Student: The target is a heavy-metal-associated domain-containing protein from Cyanophyceae: MMNILQITVDGMSCRGCASKVEAIALDISGVIDCVVNFDKKHAVVRYNAETTTVERIQQTLQTAGYGVQLMVDA
The starting binder is an antibody Fv: VH: EVQLQQSGVELVRAGSSVKMSCKASGYTFTNYDMNWVKQRPGQGLEWIGYNDLILDETTYNEKFKGKTTLTVDKSSNTAYMQLRSLTSEDSAVYFCARERRLGDEYLLDYWGQGTTLTVSS VL: DIQMTQIPSSLSASLGDRVSISCRASQDISSYVNWYQQKPDGTIKLLIYFASKLQSGVPSRFSGSGSGTDYSLTISNLEQEDIATYFCQQHRGTPLTFGGGTKLEIK

Predicted complex (target, then binder):
Amino acid sequence: MMNILQITVDGMSCRGCASKVEAIALDISGVIDCVVNFDKKHAVVRYNAETTTVERIQQTLQTAGYGVQLMVDA
Amino acid sequence: EVQLQQSGVELVRAGSSVKMSCKASGYTFTNYDMNWVKQRPGQGLEWIGYNDLILDETTYNEKFKGKTTLTVDKSSNTAYMQLRSLTSEDSAVYFCARERRLGDEYLLDYWGQGTTLTVSS
Amino acid sequence: DIQMTQIPSSLSASLGDRVSISCRASQDISSYVNWYQQKPDGTIKLLIYFASKLQSGVPSRFSGSGSGTDYSLTISNLEQEDIATYFCQQHRGTPLTFGGGTKLEIK
């Protein structure tokens, strides 16, 4: 089952840092895709819910030094 | 082949608005950011802003926030820039440029031919 | 905002010459710099990205170098078609900013 996680990511100091966040997320088993916009601090992560969890993704990014907040969406 | 075809020359009066277009072909439009750049005669290049077509977000150079509106029509592969409250300072050539991303590298790899705007009083 | 200072603003050289154009950033940009060529008809194309990588289809007589705040574009063996204005541009952050340009003329 493929799910979509939308988050706000803090701690990116330059446009190149967006690719670092994407790479970290893609290294998590079960993450299929990650796209980050530096200027809006917006990340969208597509993942297999049978393999990983929102908590795992969030914790991995936080351990790497990024602030992560789940986006509240309608 | 990648092409960005911009709309034609605009001659407009001060105080009015104009909307110019940039039609993309030869690639998947929604996979790349679309940037806009201003060049006044004999001067350098100024970045206006871009549409992030993957995340549907728009980022503006603060200098242009009240002046410009950047939109896209995904069904026609066309980006638009509207300029409002025109003055002689807006007389320039305006380029659209596709931004390609290679990991942490960002490059404006294809440019439109430019649209010349002349604002008369 | 990151300012890009480009020198010279213009230069005149002969066919076959080697020229260099300098671009200095107001802060470290970690090689996040591109170089563009604008032909006399106004058309713009990418030459060099990430300070030193040559864009596909660009002649190898164009090269880029530098690090930190100081970058250069070198054109060896100048040809008539190289008559153009050249711009550096940083993409470390927004707003994206360009150097003031270097207008190259060939005698």
Where do they meet?

Tutor: Binder residues carry H: or L: for the heavy or light chain, target residues have no prefix, and numbering is sequential along each chain. The site includes loop residue Cys14, helical Arg15, Gly16, Glu22 and Phe38 to Lys40, and strand residues Val35 to Asn37, His42 and Val44. Every structure, gain, loss and neutral effect here is a computational estimate.

Student: How does H:Glu57Leu rank against the start?

Tutor: Above it in predicted binding, so it becomes the running best. In CDR-H2, glutamate rests against Lys40 and His42 and hydrogen-bonds to His42. Leucine gives up that bond but packs on both and adds Asn37, suggesting that nonpolar coverage is worth more here.

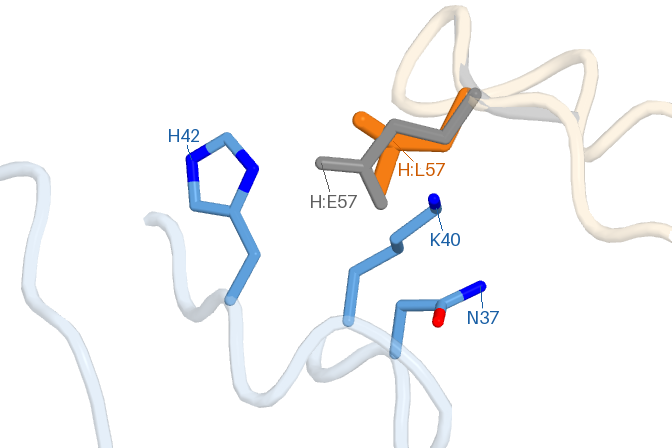
H:Glu57Leu beside Asn37, Lys40 and His42, with the old side chain gray, the new one orange and target residues blue. Only one of the repeated predictions is pictured each time, with dashes for its possible hydrogen bonds; the text goes by what most predictions agree on, which may be fewer bonds.

Student: Is H:Asp52Pro + H:Arg101Ser + L:Arg92Ser a gain, a loss or neutral?

Tutor: A large predicted loss, with no reliable pose. In the running best, H:Asp52 hydrogen-bonds to Asn37, while H:Arg101 in CDR-H3 pairs with Glu22 and bonds to the Val36 backbone. L:Arg92 in CDR-L3 touches Cys14 and bonds backbone to backbone with Arg15. Any of the three substitutions could be responsible.

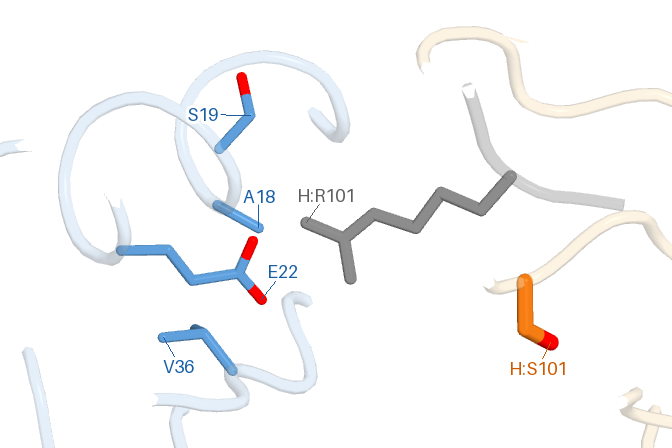
H:Arg101Ser, overlaid on the earlier pose, near Ala18, Ser19, Glu22 and Val36.

Student: What does H:Asp52Gly do to the complex?

Tutor: It is predicted to weaken it greatly. Glycine loses the Asn37 hydrogen bond and makes no lasting contact in its place. It may also loosen CDR-H2.

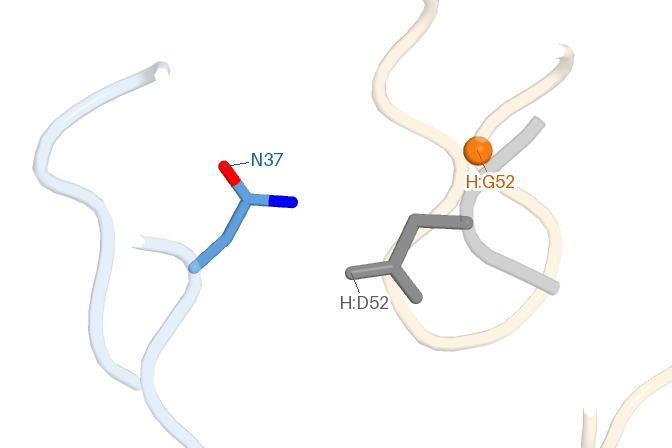
H:Asp52Gly beside Asn37.

Student: After H:Leu55Val, how well does the antibody bind?

Tutor: Much less well, the prediction says, and its placement is uncertain. This CDR-H2 leucine lies across Val35, Asn37 and Val44. Valine is also hydrophobic, but probably too short to span those strands.

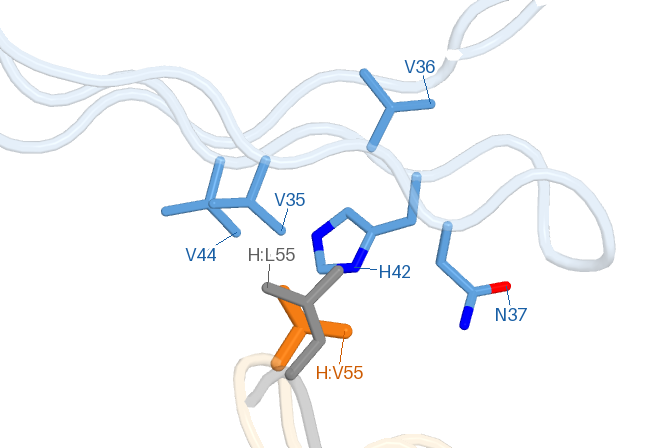
H:Leu55Val with Val35, Val36, Asn37, His42 and Val44.

Student: What is your estimate for H:Tyr50Phe + H:Arg101Lys?

Tutor: Binding weakens sharply by this estimate, and no dependable pose emerges. Phenylalanine lacks the hydroxyl with which H:Tyr50, in CDR-H2, bonds to Asn37 and Asp39. Lysine keeps the charge that faces Glu22 but changes its reach. This variant cannot separate the two effects.

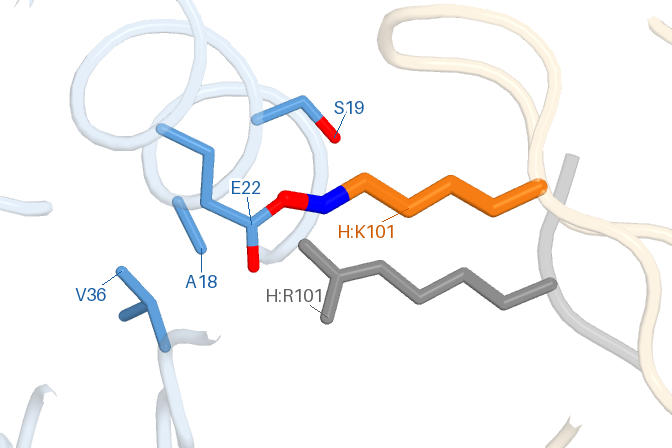
H:Arg101Lys near Ala18, Ser19, Glu22 and Val36.

Student: Where does L:His91Phe + L:Arg92Lys + L:Gly93Leu rank?

Tutor: Above the running best in predicted binding, and all three carry forward. Position 91 still only grazes Arg15, and lysine keeps arginine's contacts. Where glycine merely brushed Arg15, leucine packs on Cys14 and Phe38, and L:Tyr32 in CDR-L1 now meets Cys14 and Gly16. The extra packing plausibly helps, though the credit belongs to the set.

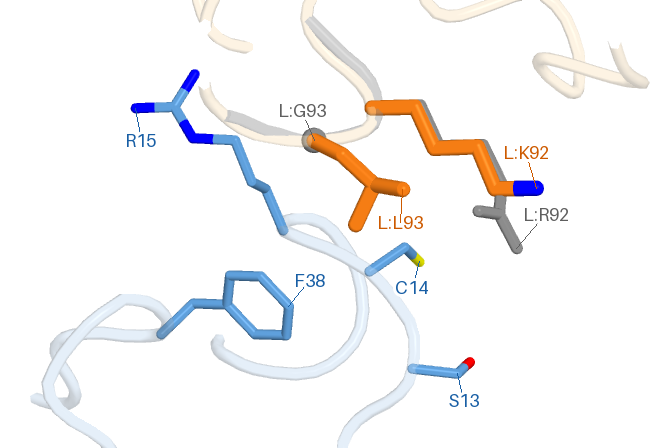
L:Arg92Lys and L:Gly93Leu with Ser13, Cys14, Arg15 and Phe38.

Student: How would you label H:Leu57Lys + H:Thr58Trp + L:Phe91Glu?

Tutor: As a large predicted loss. Lysine drops the Asn37 contact and brings positive charge near Lys40. Tryptophan keeps threonine's backbone bond to Lys40, and glutamate stays at the fringe of Arg15, while L:Thr94 loses its packing on Arg15. Poorer packing and charge repulsion may both contribute.

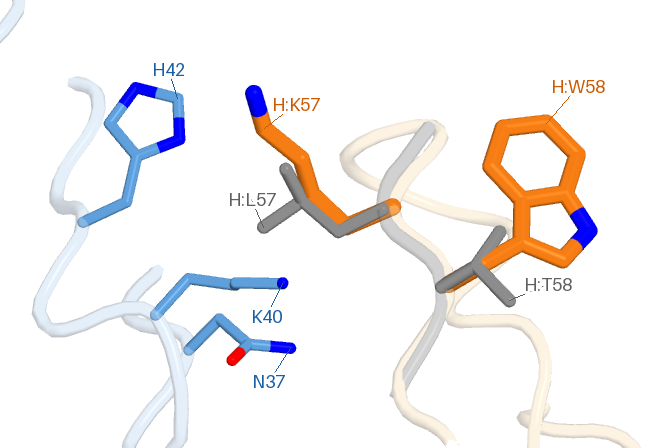
H:Leu57Lys and H:Thr58Trp beside Asn37, Lys40 and His42.

Student: What does H:Tyr50Lys + L:Leu93Tyr do to binding strength?

Tutor: It lowers it greatly in the model. Lysine trades tyrosine's contacts for a salt bridge to Asp39, but sits close to the positive Arg15. L:Tyr93 swaps packing on Cys14 and Phe38 for a backbone bond to Arg15. L:Tyr32 and L:Phe91 gain contacts, yet H:Glu99 and H:Tyr106 lose their polar links to Arg15, and H:Asp104 leaves Gly16. The new salt bridge apparently cannot pay for this rearrangement.

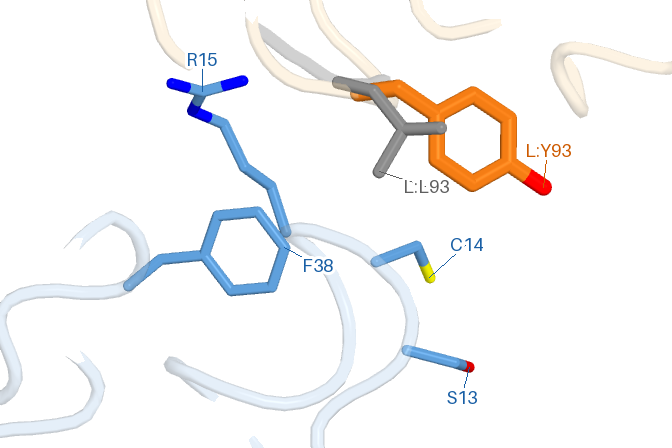
L:Leu93Tyr with Ser13, Cys14, Arg15 and Phe38.

Student: How well does H:Tyr50Phe + H:Thr59His bind?

Tutor: Probably far less well, with no trustworthy pose predicted. The tyrosine hydroxyl goes again, and a bulkier ring replaces the threonine resting on Asp39. Both variants with H:Tyr50Phe fare badly, which casts suspicion on it without isolating it.

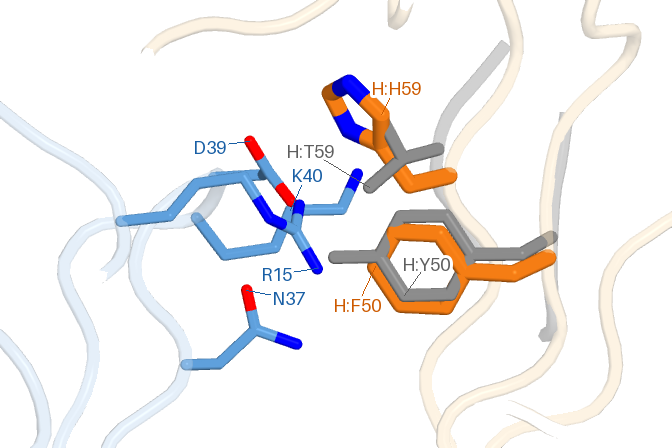
H:Tyr50Phe and H:Thr59His with Arg15, Asn37, Asp39 and Lys40.

Student: Does H:Leu57His + H:Arg101Phe + L:Leu96Tyr strengthen, weaken or preserve binding?

Tutor: It weakens it severely, by this estimate, and the pose is unresolved. Phenylalanine cannot form a salt bridge with Glu22. Rings also replace two packing leucines, one against Asn37, Lys40 and His42, the other against Arg15, so the cause may be shared.

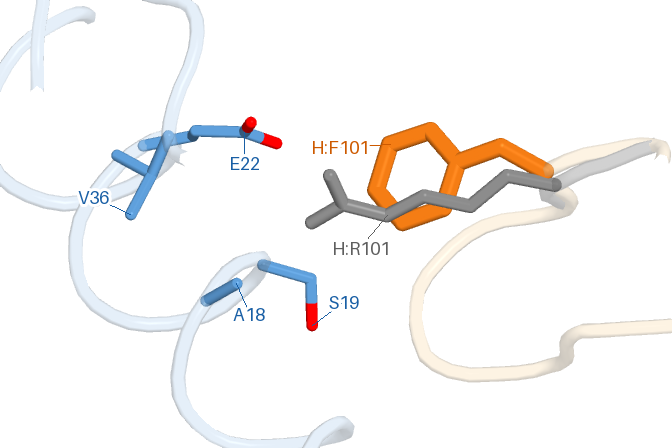
H:Arg101Phe, overlaid on the earlier pose, near Ala18, Ser19, Glu22 and Val36.

Student: How does H:Leu57Glu + H:Arg100Leu + L:Lys92Arg rank?

Tutor: Far below the running best in predicted binding. Glutamate hydrogen-bonds to Asn37 and His42 but loses the packing on Asn37, consistent with the earlier preference for leucine. Position 92 keeps its contacts, and position 100 in CDR-H3 has no steady ones before or after. The contacts alone do not explain so large a drop.

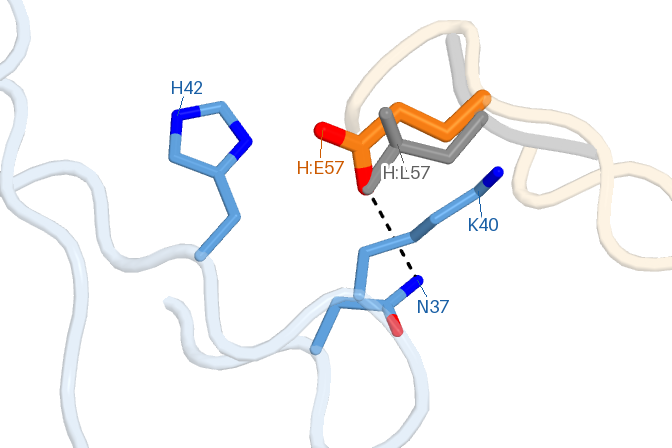
H:Leu57Glu beside Asn37, Lys40 and His42.

Student: Gain, loss or neutral for H:Tyr50Gln + H:Leu55Val + L:Lys92Trp?

Tutor: A heavy predicted loss, without a credible pose. H:Leu55Val is already costly alone. This variant also removes the ring against Asp39 and adds bulk beside Cys14, changes that cannot be judged separately.

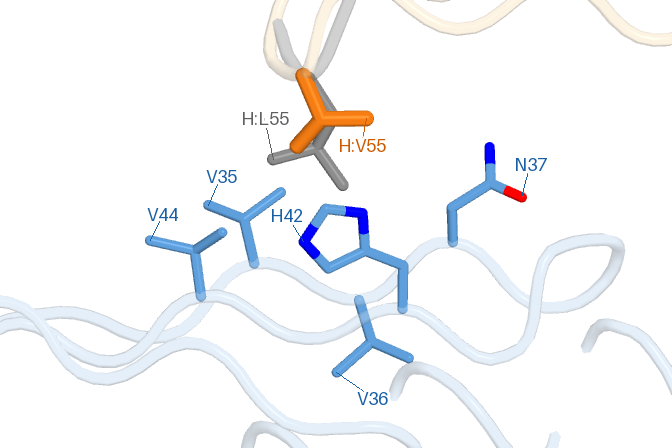
H:Leu55Val, overlaid on the earlier pose, with Val35, Val36, Asn37, His42 and Val44.

Student: What does H:Tyr106Asp + L:Leu93Tyr do to the complex?

Tutor: It weakens it greatly, according to the prediction. H:Tyr106 in CDR-H3 packs on Arg15 and bonds to its backbone, whereas aspartate offers only a salt bridge. L:Tyr93 just skims Ser13 and Arg15, abandoning Cys14 and Phe38. H:Arg101 loses Glu22 and sits near the like-charged Arg15, which also loses L:Thr94. Arg15 seems to need a close fit as well as opposite charge.

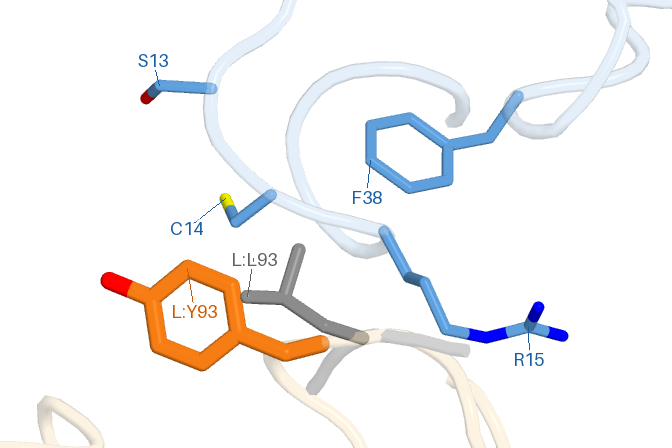
L:Leu93Tyr with Ser13, Cys14, Arg15 and Phe38.

Student: After H:Asp33Asn + H:Asp104Pro, how well does it bind?

Tutor: Probably better, by the prediction, and this becomes the running best. Position 33 in CDR-H1 has no stable target contact either way, and proline packs on Gly16 as aspartate does, so the contacts leave the gain unexplained. Proline might stiffen CDR-H3, or shedding two negative charges might help.

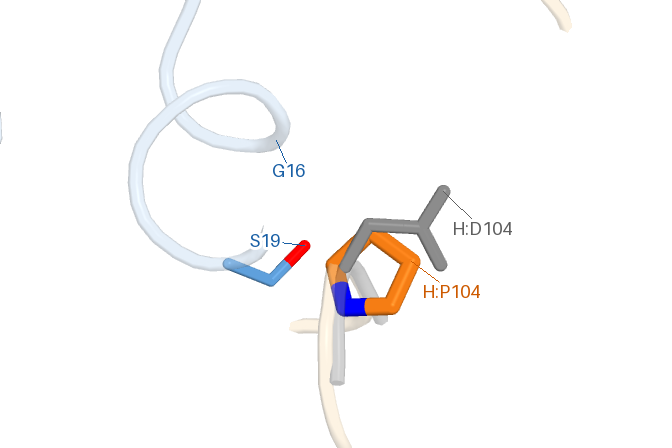
H:Asp104Pro beside Gly16 and Ser19.

Student: What is your estimate for H:Thr58Ser + H:Tyr106Trp?

Tutor: Much weaker binding, as computed. Serine preserves the backbone bond to Lys40. Tryptophan still packs on Arg15 but loses the hydrogen bond to its backbone. That bond is the likelier cause, though serine may contribute.

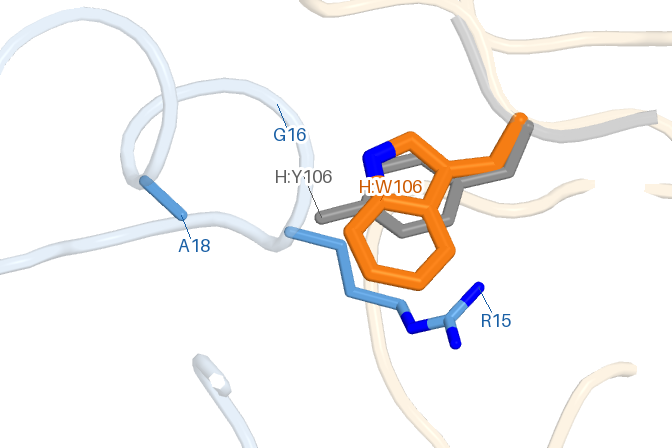
H:Tyr106Trp with Arg15, Gly16 and Ala18.

Student: Where does H:Arg101Ser rank on its own?

Tutor: Far below the running best in predicted binding, with no settled pose. Serine is uncharged and probably too short to replace the links to Glu22 and the Val36 backbone.

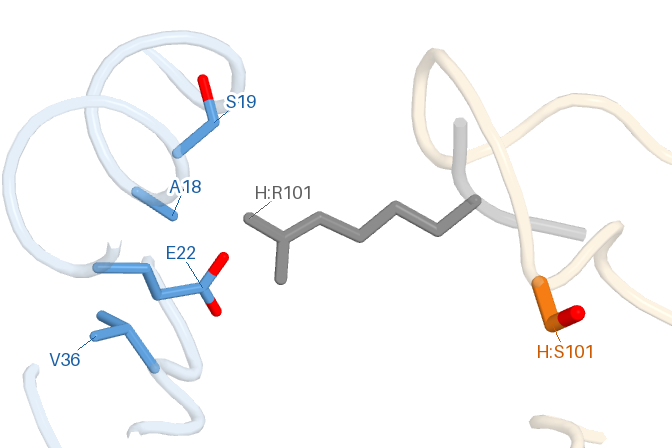
H:Arg101Ser, overlaid on the earlier pose, near Ala18, Ser19, Glu22 and Val36.

Student: How would you label L:Tyr32Phe?

Tutor: Neutral for predicted binding, so tyrosine stays. Both rings pack on Cys14 and Gly16, suggesting that this hydroxyl adds little.

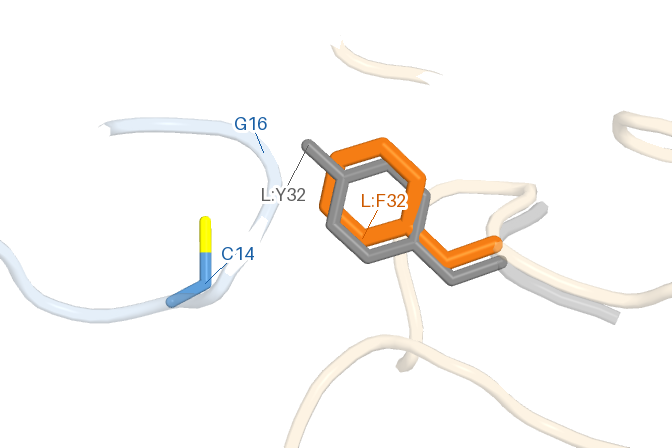
L:Tyr32Phe beside Cys14 and Gly16.

Student: What does H:Arg101Lys alone do to binding strength?

Tutor: Nothing notable in the model, and arginine stays. Lysine keeps both the Glu22 salt bridge and the Val36 backbone bond, so a long, positive side chain seems sufficient. That points further to H:Tyr50Phe as the trouble in their earlier pairing, although the surrounding sequence differs.

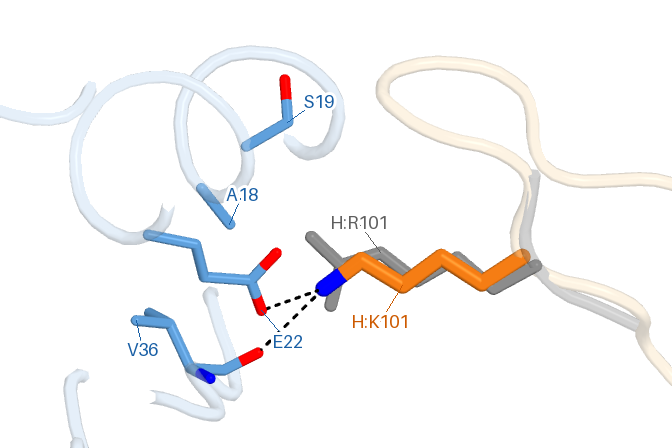
H:Arg101Lys near Ala18, Ser19, Glu22 and Val36.

Student: Which design is best overall?

Tutor: The one carrying H:Asp33Asn + H:Glu57Leu + H:Asp104Pro + L:His91Phe + L:Arg92Lys + L:Gly93Leu. It is predicted to bind far better than the start, with a confidently modelled interface.
Its sequence is: VH: EVQLQQSGVELVRAGSSVKMSCKASGYTFTNYNMNWVKQRPGQGLEWIGYNDLILDLTTYNEKFKGKTTLTVDKSSNTAYMQLRSLTSEDSAVYFCARERRLGPEYLLDYWGQGTTLTVSS VL: DIQMTQIPSSLSASLGDRVSISCRASQDISSYVNWYQQKPDGTIKLLIYFASKLQSGVPSRFSGSGSGTDYSLTISNLEQEDIATYFCQQFKLTPLTFGGGTKLEIK

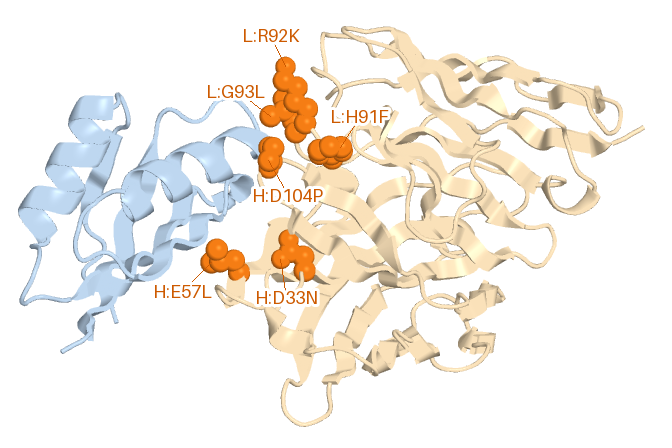
The whole final complex, with the target pale blue, the binder pale orange and side chains that differ from the start as orange spheres.

Student: What does this target want from a binder?

Tutor: Along the strands, the predictions favor leucine at H:55 and H:57 for packing, and H:Asp52 for its bond to Asn37. They favor arginine or lysine at H:101, reaching Glu22 and Val36, and either tyrosine or phenylalanine at L:32, against Cys14 and Gly16.

Evidence from combined substitutions supports H:Tyr50 bonding to Asn37 and Asp39, H:Tyr106 holding Arg15, L:Leu93 against Phe38 and H:Pro104 against Gly16. H:Glu99, L:Thr94 and L:Leu96 also surround Arg15 in the final model, while H:Thr58 and L:Lys92 supply backbone bonds.

The predictions argue against shortening H:52, H:55 or H:101. Less certainly, they disfavor charge at H:57, tyrosine at L:93, and replacing either H:Tyr50 or H:Tyr106, even to gain a salt bridge.